# Shaping a minibinder for a peptidoglycan-binding protein

A tryptophan sat amid the leucines and glutamates of a helical site on the target, a peptidoglycan-binding protein from Roseobacteraceae. All structures and effects here came from computed predictions, not measurements.

Target: MQFDANKLVTVLDKLLSSSIRYEMRGMVGKVRPLTRRVSDIRQLDCSGFVEYVIYHGTTDNVNLPSGSVTQRSKIASDASHTVADYLKEAELRDDIVRIGFRDTIAKRDETGAVMRDSAGNSLKDQVGHVWLVINGSTYESTSKGGRGKGPKSLKWDERKSDADHFYKLGAAPGFGRIQLGHWLERELEPLTSLF

Starting binder: MEKELKELKKEMQEVLNKLAKLKGDKAQKALKELKELIKENKLSLEKAEKKYKKAEKDGNKSAMEVWKLAIELQKKVNKYFEIEDKL

The two are predicted to dock like this:
């Protein structure tokens, strides 16, 4: 994938400063159309966050499918996305966008059939997840650290036991420098409001 | 090295807090110029030093303090990326 670091920092900053909630039930946490403004998004699940960020952060507006399982299949089938080592590469400050996946593992009975709750939802031994890693930080929508706010950035090692798969997606040249610049700009914004 | 980056960002925050305490119309004008340079990714030590020298020539002590802090800020930004490039 070809990233635009300015677009990527911009969409991430908007999501991280939002009050968007985490919700994984049904299609509520999916963003369609992907052209919706952040201010119009009320809820995001893990894959909804990733598809939105990739769409707005890539030069070509890359359109990933919904769902973490489908996203992993799409990512893994593209030879331009190389397998990465989470423990070695997630902490690097190299402006490379990487993606991590935690597998979905269905709970099965002794016949191998998927077990379901009374509402018909699949029971799981492991709930799937997807997140981005850039310069030692995760970028994701998650209930980790509190259920109210979905979009979060955590230290990379918060996910080291969850990374069943890890891939390099592509470089975002200048991401770290642009991100610091945006932080400085935000810190200066209230200083010039006086009349 | 990670400890140093964290400390540098804390020091940058302290400089930003000092900028927040500057009051008056002349300080606010200089802060607006600084903000525009940061927004456009055009702040540099050379440019901040030029702005400081102009404020000094004009006898504008409020603007001198803004640009003194901007020089300090840019030194920390440059050091931050000097260290980060080694990681």

Below, residues numbered up to 87 are the binder's, and higher numbers are the target's.

## 1. Positions 31, 81 and 84

The first candidate changed L to V at position 31, F to A at 81 and E to V at 84. L31 had grazed L191 and T192, F81 lay against G176, R177 and L180, and E84 formed a salt bridge with R93. The predicted effect was much weaker binding. No reliable pose emerged, perhaps because alanine could not cover the ring's patch.

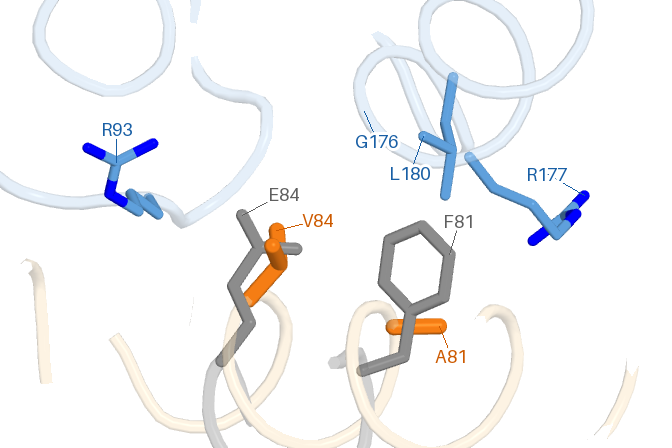
F to A at 81 and E to V at 84 near R93, G176, R177 and L180, with old side chains gray, new ones orange and target residues blue. Only one of the repeated predictions is pictured each time, with dashes for its possible hydrogen bonds; the description keeps to bonds found in a majority of the models.

## 2. Positions 19, 60 and 87

Next came L to M at position 19, N to D at 60 and L to Q at 87. L19 had brushed L188 and L191, N60 had no steady partner, and L87 touched R93. My reading of the prediction was that binding strengthened, and all three were kept. Their contacts stayed the same, leaving the gain unexplained.

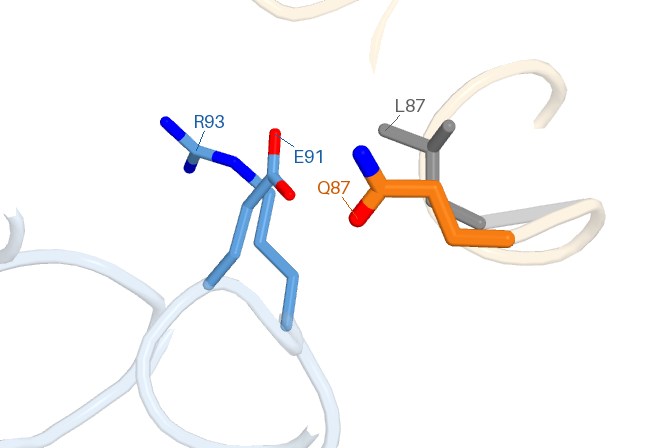
L to Q at 87, beside E91 and R93.

## 3. Positions 31, 80 and 87

This candidate tried L to R at position 31 (previously grazing L191 and T192), Y to L at 80 (grazing R93 and L180) and Q to M at 87 (against R93). Relative to the best design so far, predicted binding deteriorated. R31 hydrogen-bonded to L191's backbone, but L80 lacked a partner, L5 left R93 and M12 left L180, losses that may have outweighed the bond.

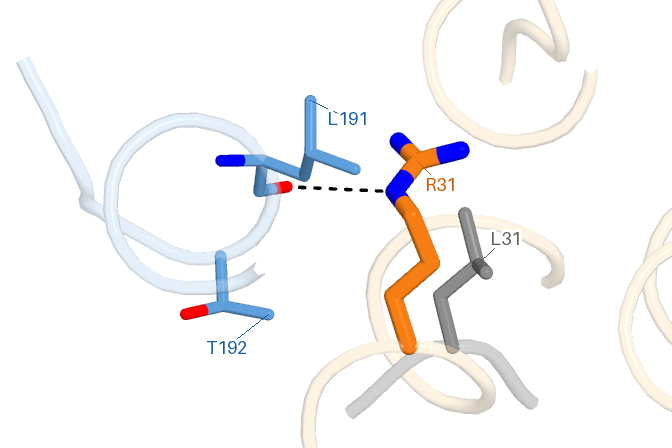
L to R at 31, beside L191 and T192.

## 4. Positions 13, 28 and 87

The changes were Q to S at position 13, Q to I at 28 and Q to M at 87. These glutamines had, respectively, hydrogen-bonded to E187, hydrogen-bonded to L191's backbone and touched R93. The set was expected to leave affinity roughly intact and was not kept. Serine's hydroxyl preserved the E187 bond while I28 lost contact, suggesting the backbone bond was dispensable.

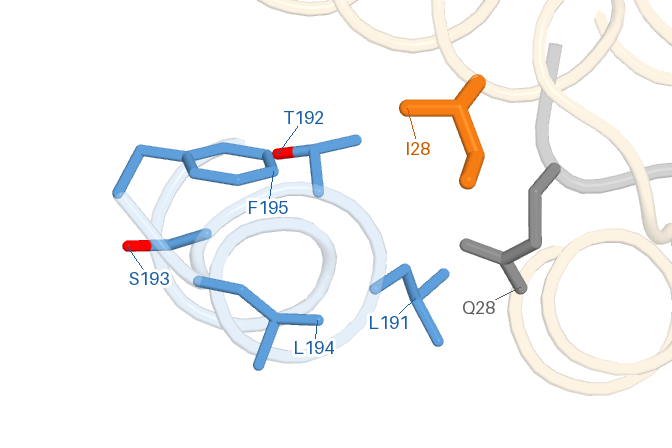
Q to I at 28, near L191 through F195.

## 5. Positions 19, 80 and 87

Here M went to I at position 19, Y to F at 80 and Q to V at 87. M19 had brushed L188 and L191, Y80 grazed R93 and L180, and Q87 touched R93. The likely effect, as modelled, was weaker binding. V87 added L92, but I19 lost L191, F80 lost R93 and Q28's backbone bond disappeared, plausibly loosening both ends of the interface.

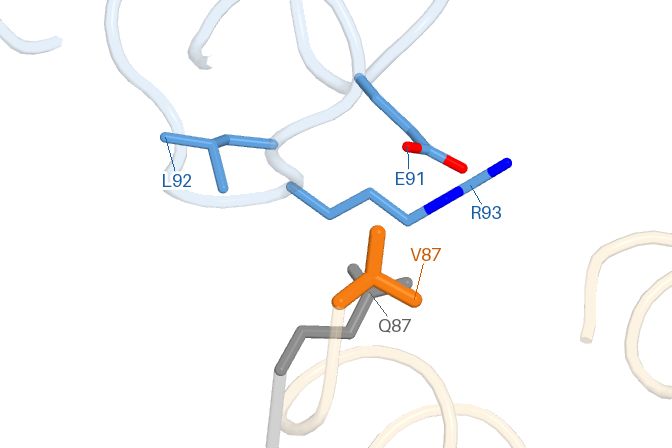
Q to V at 87, beside E91, L92 and R93.

## 6. Positions 9, 25 and 73

Three glutamates entered: K to E at position 9, D to E at 25 and L to E at 73. K9 had rested on W183 and L73 on L184, while D25 had no regular contact. My guess from the prediction was that binding weakened greatly. The model found no dependable arrangement, possibly because carboxylates are costly to bury against hydrophobic residues.

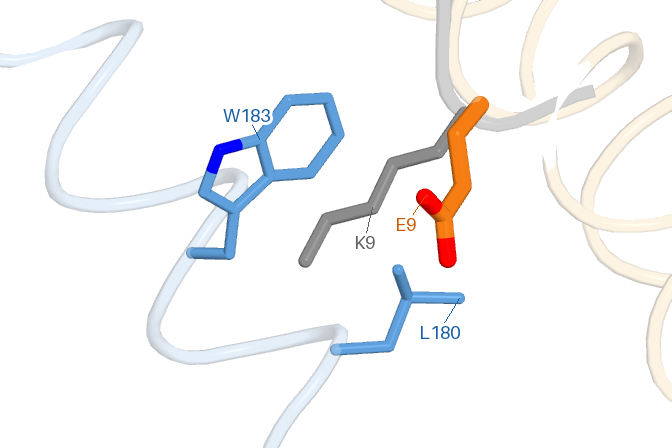
K to E at 9, near L180 and W183.

## 7. Positions 9, 81 and 87

This candidate combined K to L at position 9 (on W183), F to K at 81 (on G176, R177 and L180) and Q to L at 87 (on R93). Against the best design so far, computed binding deteriorated sharply. The pose became uncertain. Leucine at 87 had been tolerated initially, so suspicion fell on the other two, especially a positive lysine facing R177.

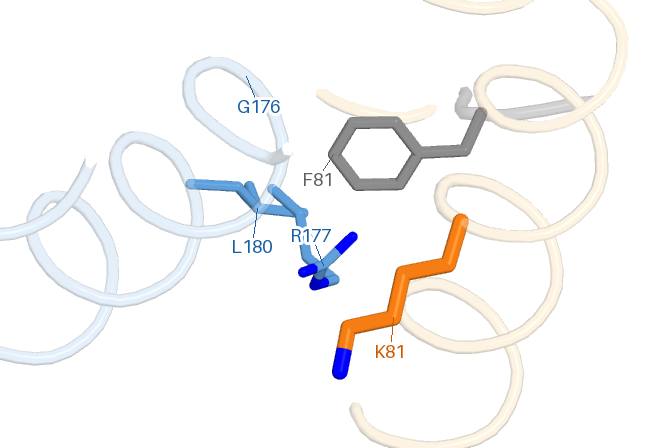
F to K at 81, facing G176, R177 and L180.

## 8. Positions 28, 39 and 81

Next were Q to N at position 28 (bonded to L191's backbone), K to N at 39 (on E185) and F to Y at 81 (on G176, R177 and L180). These were expected to lower affinity. N39 retained E185, but the shorter N28 only skimmed L191, and Y81 lost G176. The added hydroxyl may have kept the ring from settling near the glycine.

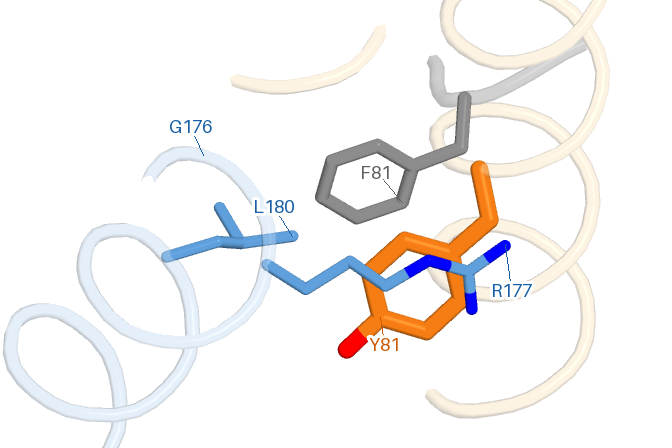
F to Y at 81, facing G176, R177 and L180.

## 9. Positions 28, 35 and 84

The changes were Q to R at position 28, K to L at 35 and E to A at 84. Q28 had bonded to L191's backbone, K35 to E189 and T192, and E84 to R93. The predicted effect was stronger binding, and all three were carried forward. R28 lay against T192 and F195, L35 against E185, E189 and T192, and L34 gained L188, while A84 hardly reached R93. Broader packing apparently outweighed two lost salt bridges.

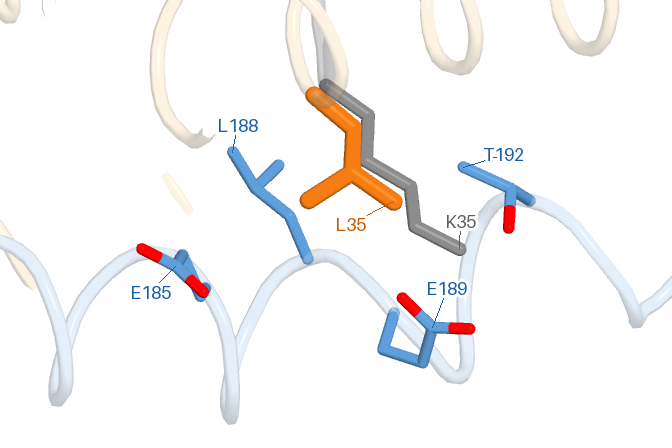
K to L at 35, among E185, L188, E189 and T192.

## 10. Positions 38, 41 and 84

This candidate tried I to V at position 38 (on L184), N to D at 41 (no steady partner) and A to M at 84 (grazing R93). My reading was that predicted binding stayed about the same, and none was kept. V38 shifted to E185 and L188, and M84 and E2 engaged R93, but Y80 lost its R93 hydrogen bond and Q87 left L92. These trades may have cancelled.

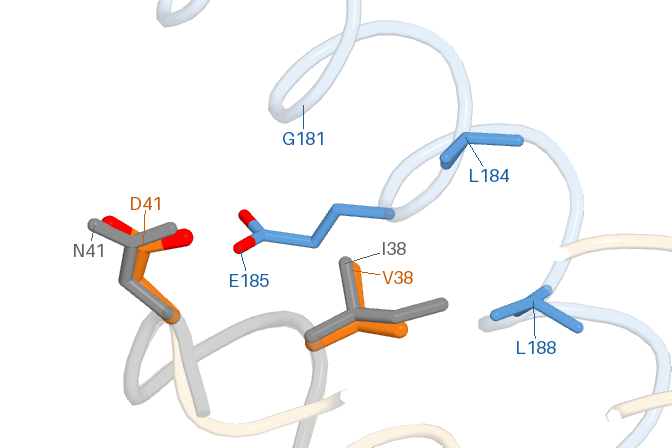
I to V at 38 and N to D at 41, near G181, L184, E185 and L188.

## 11. Positions 13, 16 and 81

Here Q went to V at position 13, L to H at 16 and F to L at 81. Q13 had hydrogen-bonded to E187, L16 contacted W183, E187 and L188, and F81 covered its usual patch. Compared with the best design so far, modelled binding fell steeply. No trustworthy pose remained. Losing a hydrogen bond, putting polar histidine on a greasy surface and removing the phenyl ring could each have contributed.

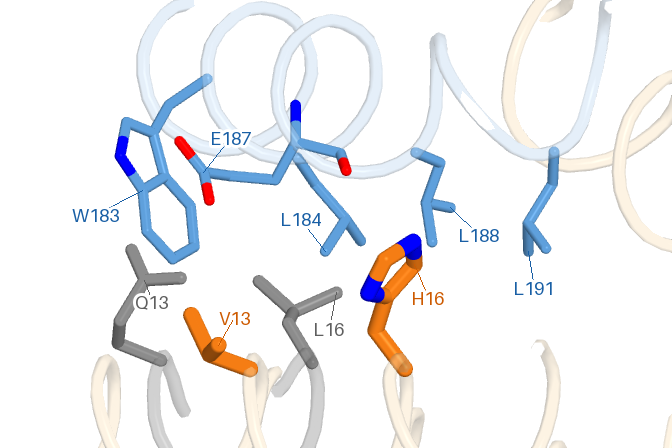
L to H at 16 and Q to V at 13, near W183, E187 and L188.

## 12. Positions 31, 81 and 87

Next came L to R at position 31 (grazing L188, L191 and T192), F to Y at 81 (on G176, R177 and L180) and Q to R at 87 (on L92 and R93's backbone). The trio was expected to reduce affinity. Both arginines made backbone hydrogen bonds, yet Y81 again missed G176, L16 lost W183 and L188, and V77 lost L180. Peripheral bonds seemingly could not replace central packing.

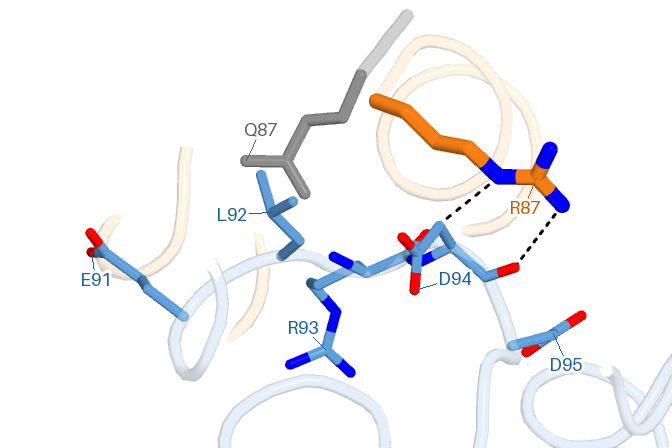
Q to R at 87, near E91 through D95.

## 13. Positions 13, 28 and 35

This candidate made Q to E at position 13 (bonded to E187), R to Q at 28 (on T192 and F195) and L to K at 35 (on E185, E189 and T192). The likely effect in the model was weaker binding. E13 touched W183 but lost E187, perhaps through like-charge repulsion. Q28 kept only F195 and K35 only T192, and L34 left L188, so thinner packing probably mattered too.

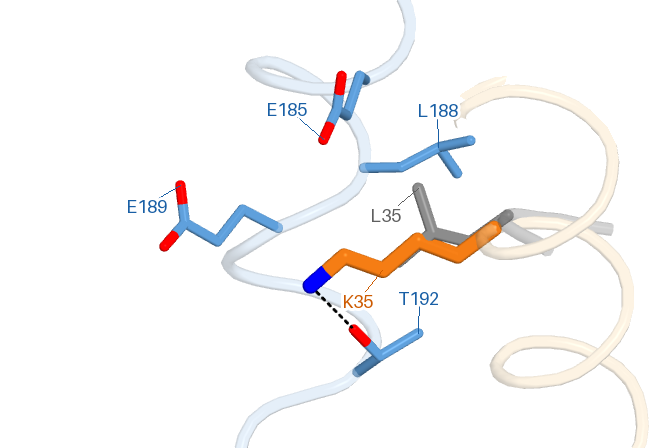
L to K at 35, among E185, L188, E189 and T192.

## 14. Positions 5, 38 and 43

The changes were L to F at position 5 (on R93), I to V at 38 (on L184) and L to Y at 43 (a loop residue without steady contact). My guess from the model was that binding strengthened, and all three were kept. F5 stayed on R93, V38 met G181, Y43 reached L184 and K9 gained L180. The smaller valine may have made room for tyrosine, though no change was tested alone.

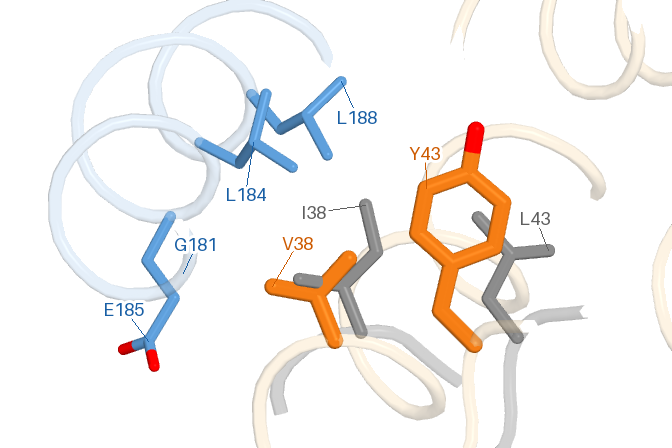
I to V at 38 and L to Y at 43, near G181, L184, E185 and L188.

## 15. Positions 5, 13 and 81

This candidate tried F to L at position 5 (on R93), Q to D at 13 (bonded to E187) and F to K at 81 (on G176, R177 and L180). Relative to the best design so far, predicted binding deteriorated severely. No convincing pose formed. Aspartate near E187 and lysine near R177 both paired like charges, a plausible cause.

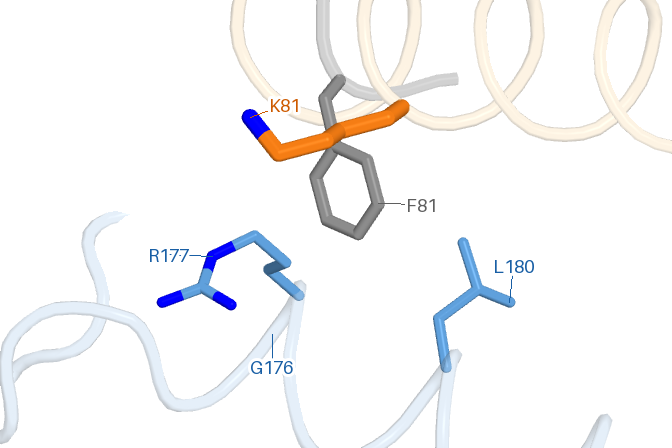
F to K at 81, near G176, R177 and L180.

## What the target favors

Candidate 14 was the overall best, with a confidently modelled interface and far better predicted binding than the start.

Final binder: MEKEFKELKKEMQEVLNKMAKLKGDKARKALKELLELVKENKYSLEKAEKKYKKAEKDGDKSAMEVWKLAIELQKKVNKYFEIADKQ

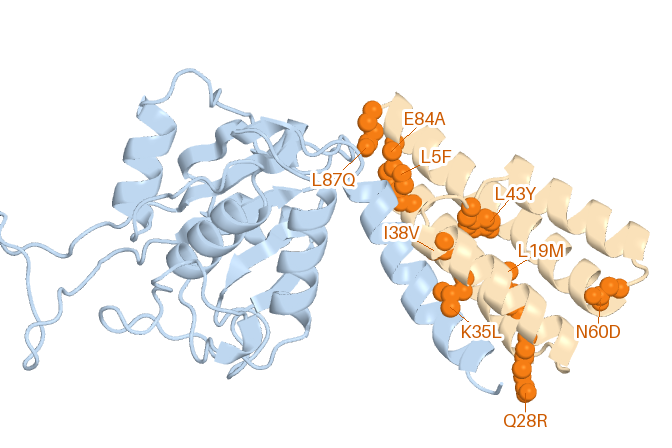
The final complex, with the target pale blue, the binder pale orange and changed side chains as orange spheres.

The predictions favor hydrophobic coverage of the target's helix: L16 on W183 and L188, L73 and Y43 on L184, and L35 between E185 and T192, accompanied by R28. They most consistently favor phenylalanine at 81, over G176, R177 and L180. Every candidate replacing it fared worse, although always alongside other changes.

They also favor a neutral hydrogen-bonding side chain at 13 for E187, and F5, Y80 and Q87 around R93. Salt bridges from 35 and 84 appeared dispensable. The predictions argue against acids at 9, 13 or 73, histidine at 16, arginine at 31, and trading central packing for hydrogen bonds at the rim.